Side-chain chemistry at a nanobody interface with a Pseudomonas polyhydroxyalkanoic acid system protein

A surface that mixes nonpolar and charged groups poses a particular chemical problem: a binder has to cover the oily side chains without stripping water from charges it cannot pair. The site considered here, on the polyhydroxyalkanoic acid system protein of Pseudomonas, is such a surface. It is largely helical, and presents leucine, methionine and tyrosine alongside arginine, lysine and glutamate. The binder is a nanobody (VHH) of 113 residues. Every structure described is a model, and every gain, loss or lack of change in binding is estimated by computation rather than measured.

Target sequence: MARITVERAHTLGKAGARAKAEKLASKLKERYGLEPSWSGDTLNLKRSGVKGTVLVAEDSLRIEVELGLLMSAMSGTLKSEIEKALDKTLA

Starting nanobody: QVQLQESGGGLVQAGGSLRLSCAASGNTDSIRDVGWYRQAPGKEREFVAAIFQNGFTLYADSVKGRFTISRDNAKNTVYLQMNSLKPEDTAVYYCASLFSDYWGQGTQVTVSS

Computed backbone of the complex, before any changes:
């Protein structure tokens, strides 16, 4: 099982970062079918075989994704795509 | 019950092309998110290409620019077009339903020098 971790700093504060996290989640839902739901400052992203979180802090966004067996074989490629999506979202 | 059947493998000279098919029967959702993987003798299975439900695609670096994955929803079939084949592409190729963890039976691709 592979785990992807991607973290980026921001200067948006929590409210601004929550809006960005929702934009990112919309992209990930469109591309990968991940279903978003909030729990406090954590945006959960779920689908069968994949568990993800976006942790929203005052000065950072941290994405963690646990991959099932088949998806683990593409973890490096998928991490790169998530980094690109986060960078675009924060730009 | 979902069933995936690969076809289109065979023997081809280096520089040649093949198109693999992955046909689904039963649950039509099985082709919404499909990956192609390959395994050469004595090596670990490696990722080749994936197509997701909205048409987004991913490719391993080793095949990018040479292989193209596509889907025909009307035929419940995913294709892997393989161009500019190399001997190192020799392997059994499997399609898999990504979020169901189901594999097909595999189809042999052999690329001769």
């Amino acid at each position: 099982m592979a785990r992807i971790t991607v973290e980026r700093a921001h200067t948006l504060g929590k409210a601004g970062a929550r809006a960005k996290a929702e934009k990112l989640a919309s992209k990930l839902k469109e591309r990968y079918g991940l279903e978003p739901s909030w729990s406090g400052d954590t945006l959960n992203l779920k689908r069968s075989g994949v568990k993800g979180t976006v942790l929203v802090a005052e000065d950072s966004l941290r994405i963690e994704v646990e991959l099932g067996l088949l998806m683990s074989a593409m973890s490096g490629t998928l991490k790169s795509e998530i980094e690109k999506a986060l960078d675009k979202t924060l730009a | 019950q979902v069933q995936l059947q690969e076809s289109g493998g065979g023997l081809v000279q280096a520089g040649g092309s093949l198109r693999l098919s992955c046909a689904a029967s039963g649950n039509t959702d099985s082709i919404r998110d499909v990956g192609w993987y390959r395994q050469a003798p004595g090596k670990e299975r490696e990722f080749v290409a994936a197509i997701f439900q909205n048409g987004f695609t991913l490719y391993a670096d080793s095949v990018k620019g040479r292989f193209t994955i596509s889907r025909d929803n009307a035929k419940n079939t995913v294709y892997l077009q393989m161009n500019s084949l190399k001997p190192e592409d020799t392997a059994v190729y499997y399609c898999a339903s990504l979020f169901s963890d189901y594999w097909g039976q595999g189809t042999q691709v052999t690329v001769s020098s």

Residues are numbered sequentially along each chain, not by an antibody convention. In the starting model, the nanobody's framework residues Y37, F47 and W103, together with A96, L98 and D101 of CDR3, gather around the target's L70, M71, A73 and M74. CDR2 lies against the target's E30, R31, Y32, T77 and E81. The target's R47 forms a salt bridge with D33 of CDR1 and also meets F99 of CDR3. Each design below is made from the running best and compared with it.

Design 1. The mutations N54->Y and L58->Y in CDR2, with L98->K and F99->D in CDR3, are predicted to weaken binding greatly. No reliable complex emerges, so only the former contacts can be described. The nanobody's N54 lies against the target's E30 and R31, and L58 against T77 and E81, while L98 covers the target's M71 and M74, and F99 its R47, V50 and M71. Placing charges against methionine and valine is a plausible cost, but the four mutations cannot be judged separately. The starting design remains the running best.

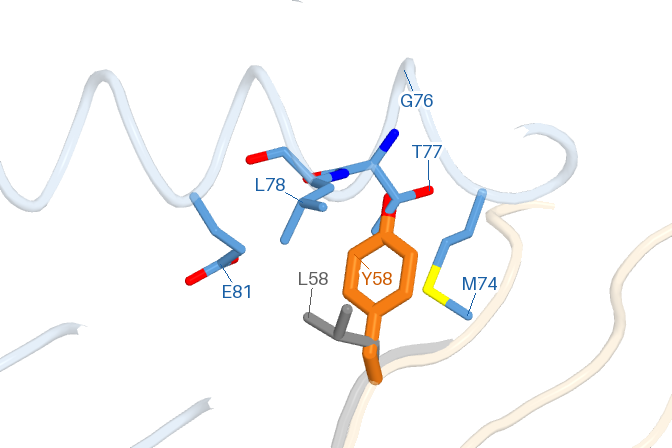
The L58->Y mutation, with the variant laid onto the earlier design's pose near target M74, G76, T77, L78 and E81; in the close-ups, the old side chain is gray, the new one orange and the target's residues blue. Dashes in these pictures mark polar contacts in a single prediction; the discussion ignores those that don't recur across predictions.

Design 2. With F99->Y alone in CDR3, predicted binding is stronger. The phenylalanine rests against the target's R47, V50 and M71, whereas the tyrosine lies beside the target's loop residue S48 and hydrogen bonds to it through its own backbone. Since that bond does not use the added hydroxyl, the benefit may come from a shift in how CDR3 sits. Y99 is carried forward.

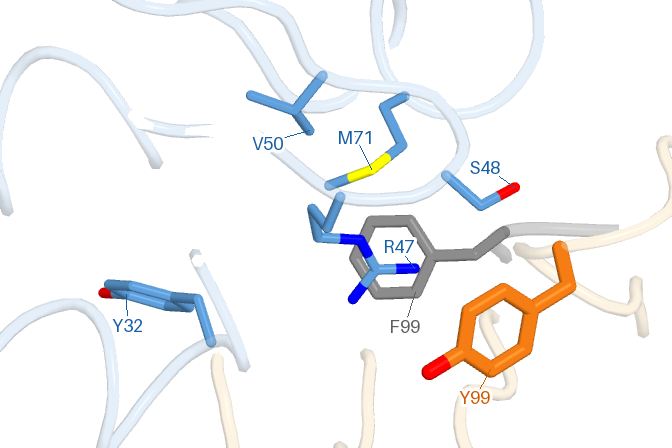
The F99->Y mutation, shown with target Y32, R47, S48, V50 and M71.

Design 3. A variant combining N54->Y in CDR2 with L98->E, Y99->W and D101->Y in CDR3 is predicted to bind far worse, and its position on the target is uncertain. In the running best, N54 bonds to the backbone of target E30, L98 touches the target's L70, M71 and M74, Y99 meets target S48, and D101 adjoins target L70. The variant adds a charge at the nonpolar patch and bulk at the other positions. Either could disturb the fit, and none of the mutations is kept.

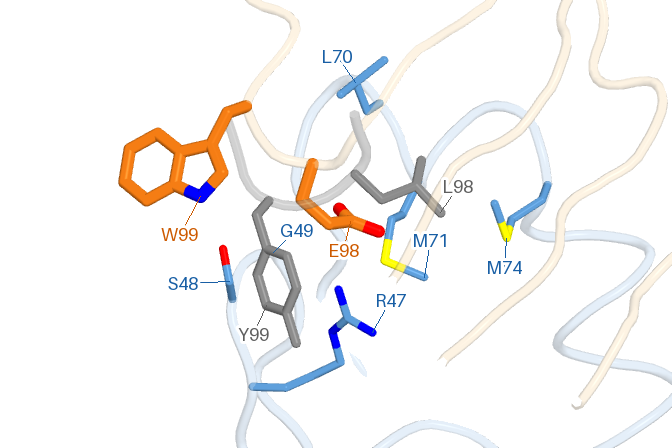
The L98->E and Y99->W mutations, with the variant laid onto the earlier design's pose beside target R47, S48, G49, L70, M71 and M74.

Design 4. Y99->R leaves predicted binding essentially unchanged. The arginine gives up the tyrosine's close fit against target S48 but preserves the hydrogen bond to it. A bond made by the nanobody's backbone can survive a very different side chain, which may explain the tolerance. The running best retains Y99.

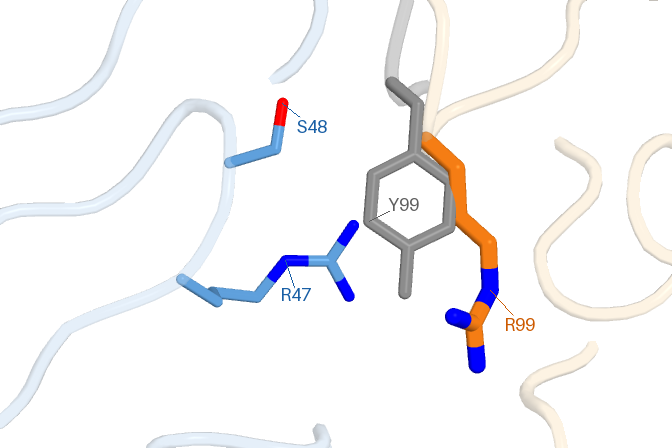
The Y99->R mutation, shown with target R47 and S48.

Design 5. The single CDR2 mutation F52->L makes predicted binding much weaker. The nanobody's F52 sits against the ring of target Y32, and with leucine in its place the complex can no longer be modelled with confidence. Leucine is also hydrophobic, so the inference is that this position needs the size or flat aromatic face of phenylalanine. F52 stays.

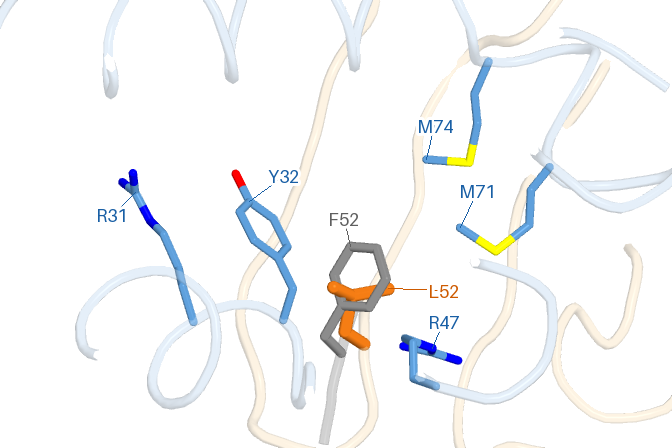
The F52->L mutation, shown with target R31, Y32, R47, M71 and M74.

Design 6. N54->S, also in CDR2, is predicted to strengthen binding. The asparagine hydrogen bonds to the backbone of target E30; the serine bonds instead to the backbone of target R31 and nestles against that residue. The shorter polar side chain may reach the target's main chain with a closer fit and less flexibility to lose. This design becomes the running best.

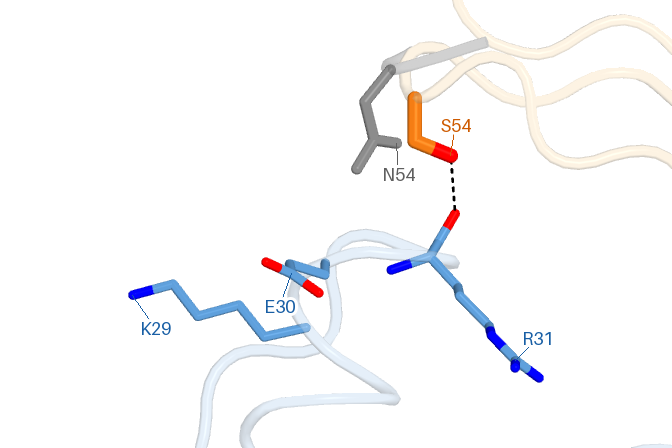
The N54->S mutation, shown with target K29, E30 and R31.

Design 7. Predicted binding is weaker after R32->Y in the nanobody's CDR1. Neither the arginine nor the tyrosine makes lasting contact with the target, so the contacts do not explain the loss. An effect on loop shape or overall charge is possible, and the arginine is retained.

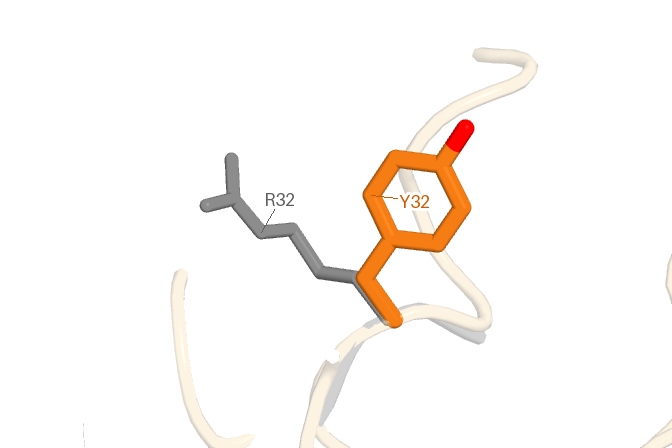
The nanobody's R32->Y mutation, with no target residue close enough to be drawn.

Design 8. Together, F52->V and L58->I in CDR2 and A96->V and Y99->F in CDR3 give far weaker predicted binding. The models offer no dependable arrangement of the two proteins. Beforehand, F52 contacts target Y32, L58 spans the target's T77, L78 and E81, A96 touches target L70, and Y99 bonds to target S48. Losing the ring at position 52 might suffice, given design 5, although the other mutations may contribute. The running best is unchanged.

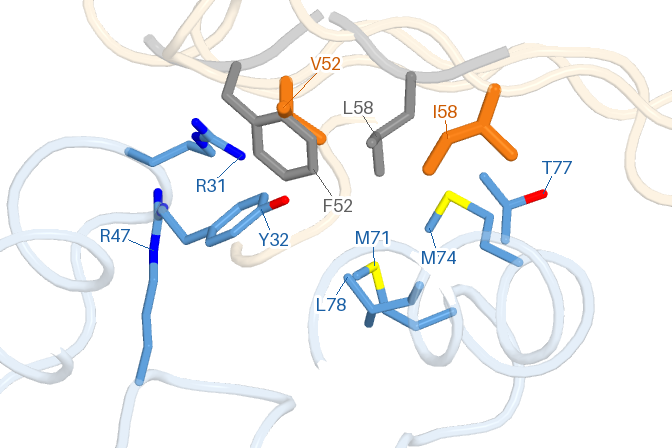
The L58->I and F52->V mutations, shown with target R31, Y32, R47, M71, M74, T77 and L78.

Design 9. The nanobody carrying D29->A and D33->N in CDR1, F56->Y in CDR2 and D101->G in CDR3 is predicted to bind better. Y56 keeps the phenylalanine's contacts with target R31 and Y32 and adds hydrogen bonds to target R31 and E81, as suits a hydroxyl-bearing ring among charged neighbors. Position 29 remains away from the target, N33 gives up the salt bridge and only grazes target R47, and G101 has little contact with target L70, where the aspartate lay before. Elsewhere, L98 loses a bond from its backbone to target R47, while Y99 gains contact with the target's R47 and V50 and a hydrogen bond to the backbone of its Y32. The new bonds and the removal of a charge beside the target's leucine could both help, but no mutation can be credited alone. All four enter the running best.

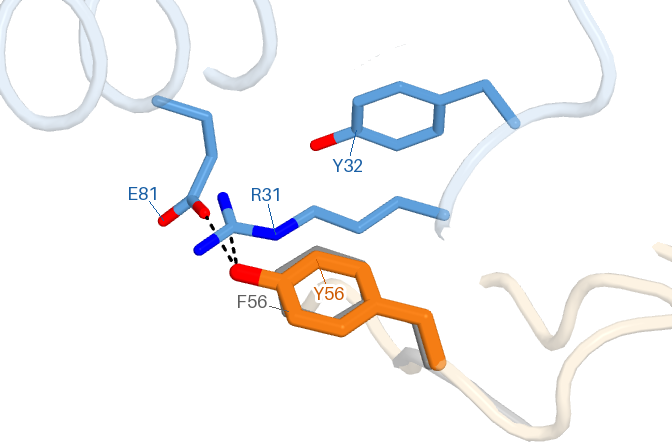
The F56->Y mutation, shown with target R31, Y32 and E81.

Design 10. I31->L in the nanobody's CDR1 has no appreciable effect on predicted binding. Neither isomer engages the target consistently, and an exchange this conservative away from the interface would be expected to matter little. The isoleucine stays.

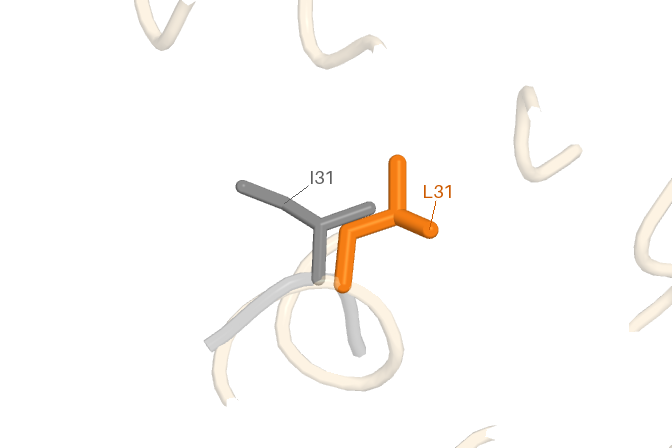
The nanobody's I31->L mutation, with no target residue close enough to be drawn.

Design 11. The CDR3 mutation S97->F is predicted to weaken binding. Serine and phenylalanine alike only brush target L70, so the ring covers little new surface. Its neighbors change, however: L98 gains contact with target L70, and Y99 loses its backbone bond to target S48. The larger side chain probably displaces the loop, and it is not adopted.

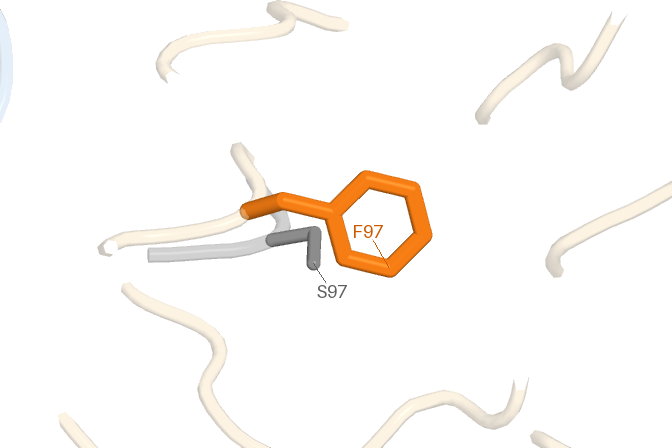
The S97->F mutation, with no target residue close enough to be drawn.

Design 12. With Y56->D in CDR2, predicted binding is much weaker. The aspartate still touches target R31, but loses the tyrosine's contact with target Y32 and its hydrogen bonds to target R31 and E81. A new contact between L98 and target L70 does not compensate. Although an acid might seem a natural partner for arginine, no salt bridge appears, and the short carboxylate presumably cannot replace the ring and may be repelled by target E81. Y56 is kept.

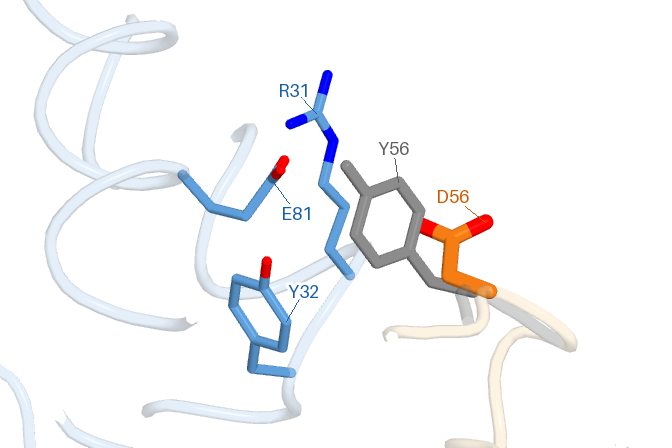
The Y56->D mutation, shown with target R31, Y32 and E81.

Design 13. Combining Y56->L in CDR2 with L98->I, Y99->M and G101->F in CDR3 yields a nanobody predicted to bind far worse. No trustworthy bound structure is obtained. The mutations remove the tyrosine that serves the target's R31, Y32 and E81, and the one that reaches its Y32, R47, S48, V50 and M71. They also reshape the side chain over the target's methionines and add bulk near its L70. Hydrophobicity alone seems insufficient here, though the individual costs are unknown, and the variant is set aside.

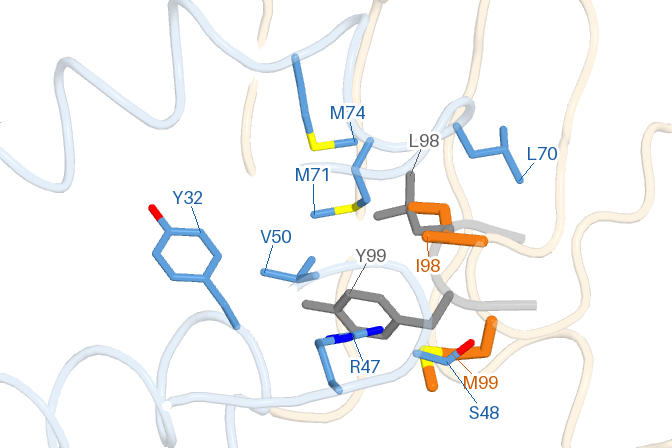
The Y99->M and L98->I mutations, shown with target Y32, R47, S48, V50, L70, M71 and M74.

Design 14. On its own, L98->E is predicted to weaken binding sharply. The leucine covers target M71 and M74, whereas the glutamate leaves them and forms a salt bridge with target R47. The nanobody's F47 also loses contact with target A73, and Y99 loses both its contact with target R47 and its bond to the backbone of target Y32. The ion pair apparently cannot repay the lost nonpolar contact and the wider disturbance. Designs 1 and 3, which also put a charge here, are consistent with this reading. L98 remains.

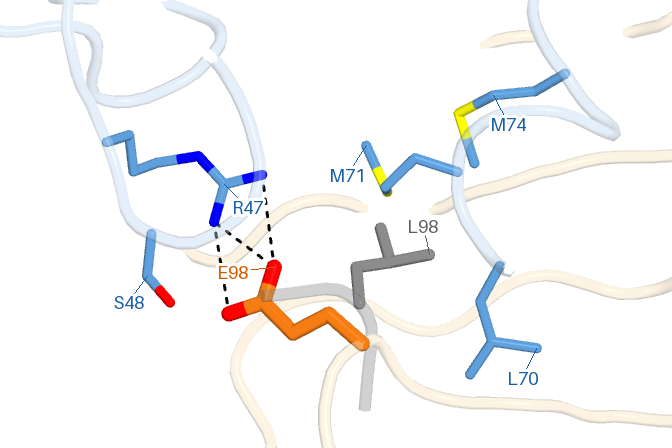
The L98->E mutation, shown with target R47, S48, L70, M71 and M74.

Design 15. Predicted binding is far weaker when A50->G and Y56->S in CDR2 accompany S97->T and Y99->H in CDR3. The variant cannot be placed on the target with any assurance. In the running best, A50 and S97 make only glancing contact with target M74 and L70 respectively, while both tyrosines are extensively engaged. Losing the ring at position 56 is a likely contributor in light of design 12, but its effect is not isolated. Nothing is carried forward.

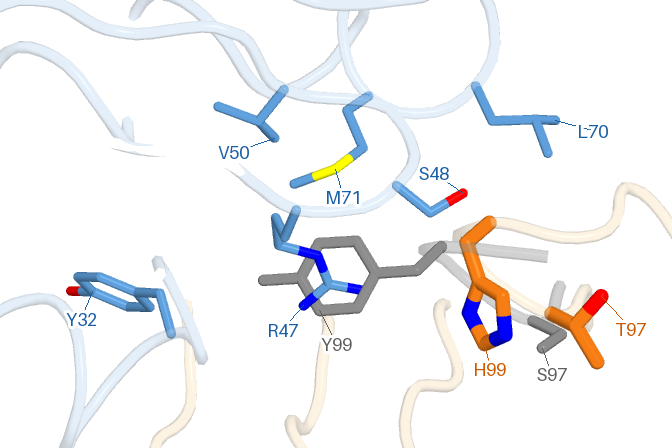
The Y99->H and S97->T mutations, shown with target Y32, R47, S48, V50, L70 and M71.

Design 16. The Y56->H variant is predicted to bind about as well as the running best. Histidine preserves the contacts with target R31 and Y32, and replaces the tyrosine's hydrogen bonds to target R31 and E81 with a bond to target Y32. This suggests that a ring able to hydrogen bond matters more than its exact bonding partners. The running best keeps its tyrosine.

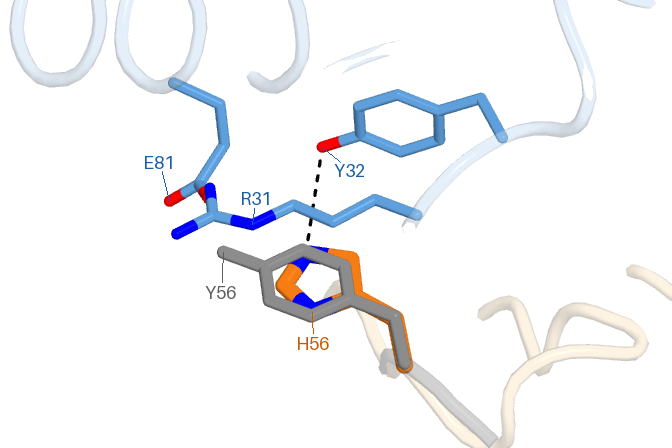
The Y56->H mutation, shown with target R31, Y32 and E81.

The best overall is design 9, which differs from the start by D29->A, D33->N, N54->S, F56->Y, F99->Y and D101->G. Its interface is modelled with confidence, and its predicted binding is far stronger than that of the starting nanobody.

Final nanobody: QVQLQESGGGLVQAGGSLRLSCAASGNTASIRNVGWYRQAPGKEREFVAAIFQSGYTLYADSVKGRFTISRDNAKNTVYLQMNSLKPEDTAVYYCASLYSGYWGQGTQVTVSS

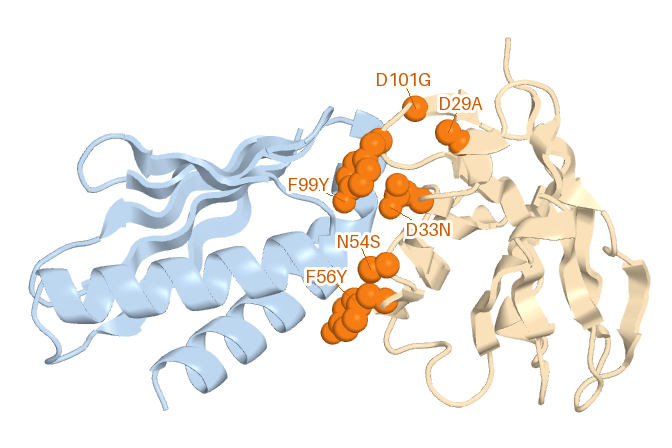
The whole final complex, with the target in pale blue, the nanobody in pale orange and the side chains that differ from the start as orange spheres.

The predictions favor a binder that gives the target's L70, M71, A73 and M74 a nonpolar cover. The nanobody's L98 over the methionines is the best-supported part of that cover; Y37, F47, A96 and W103 complete it, although none is tested alone. Around the target's R31 and Y32, the preferred residues are phenylalanine at binder position 52, a small polar serine at 54, and a hydrogen-bonding ring, tyrosine or histidine, at 56. The nanobody's L58 lies along target T77 and E81. At binder position 99, tyrosine is favored over phenylalanine, and the backbone bond to target S48 appears worth preserving; arginine also keeps it in the earlier design where it is tried.

The predictions disfavor trading the ring at binder position 52 for leucine or that at 56 for aspartate, adding a bulky ring at 97, and placing an acid at 98. They also argue for keeping the nanobody's R32, despite its lack of steady contact. A salt bridge to target R47 appears dispensable, and is not worth gaining at the expense of the nonpolar contact with the target's methionines.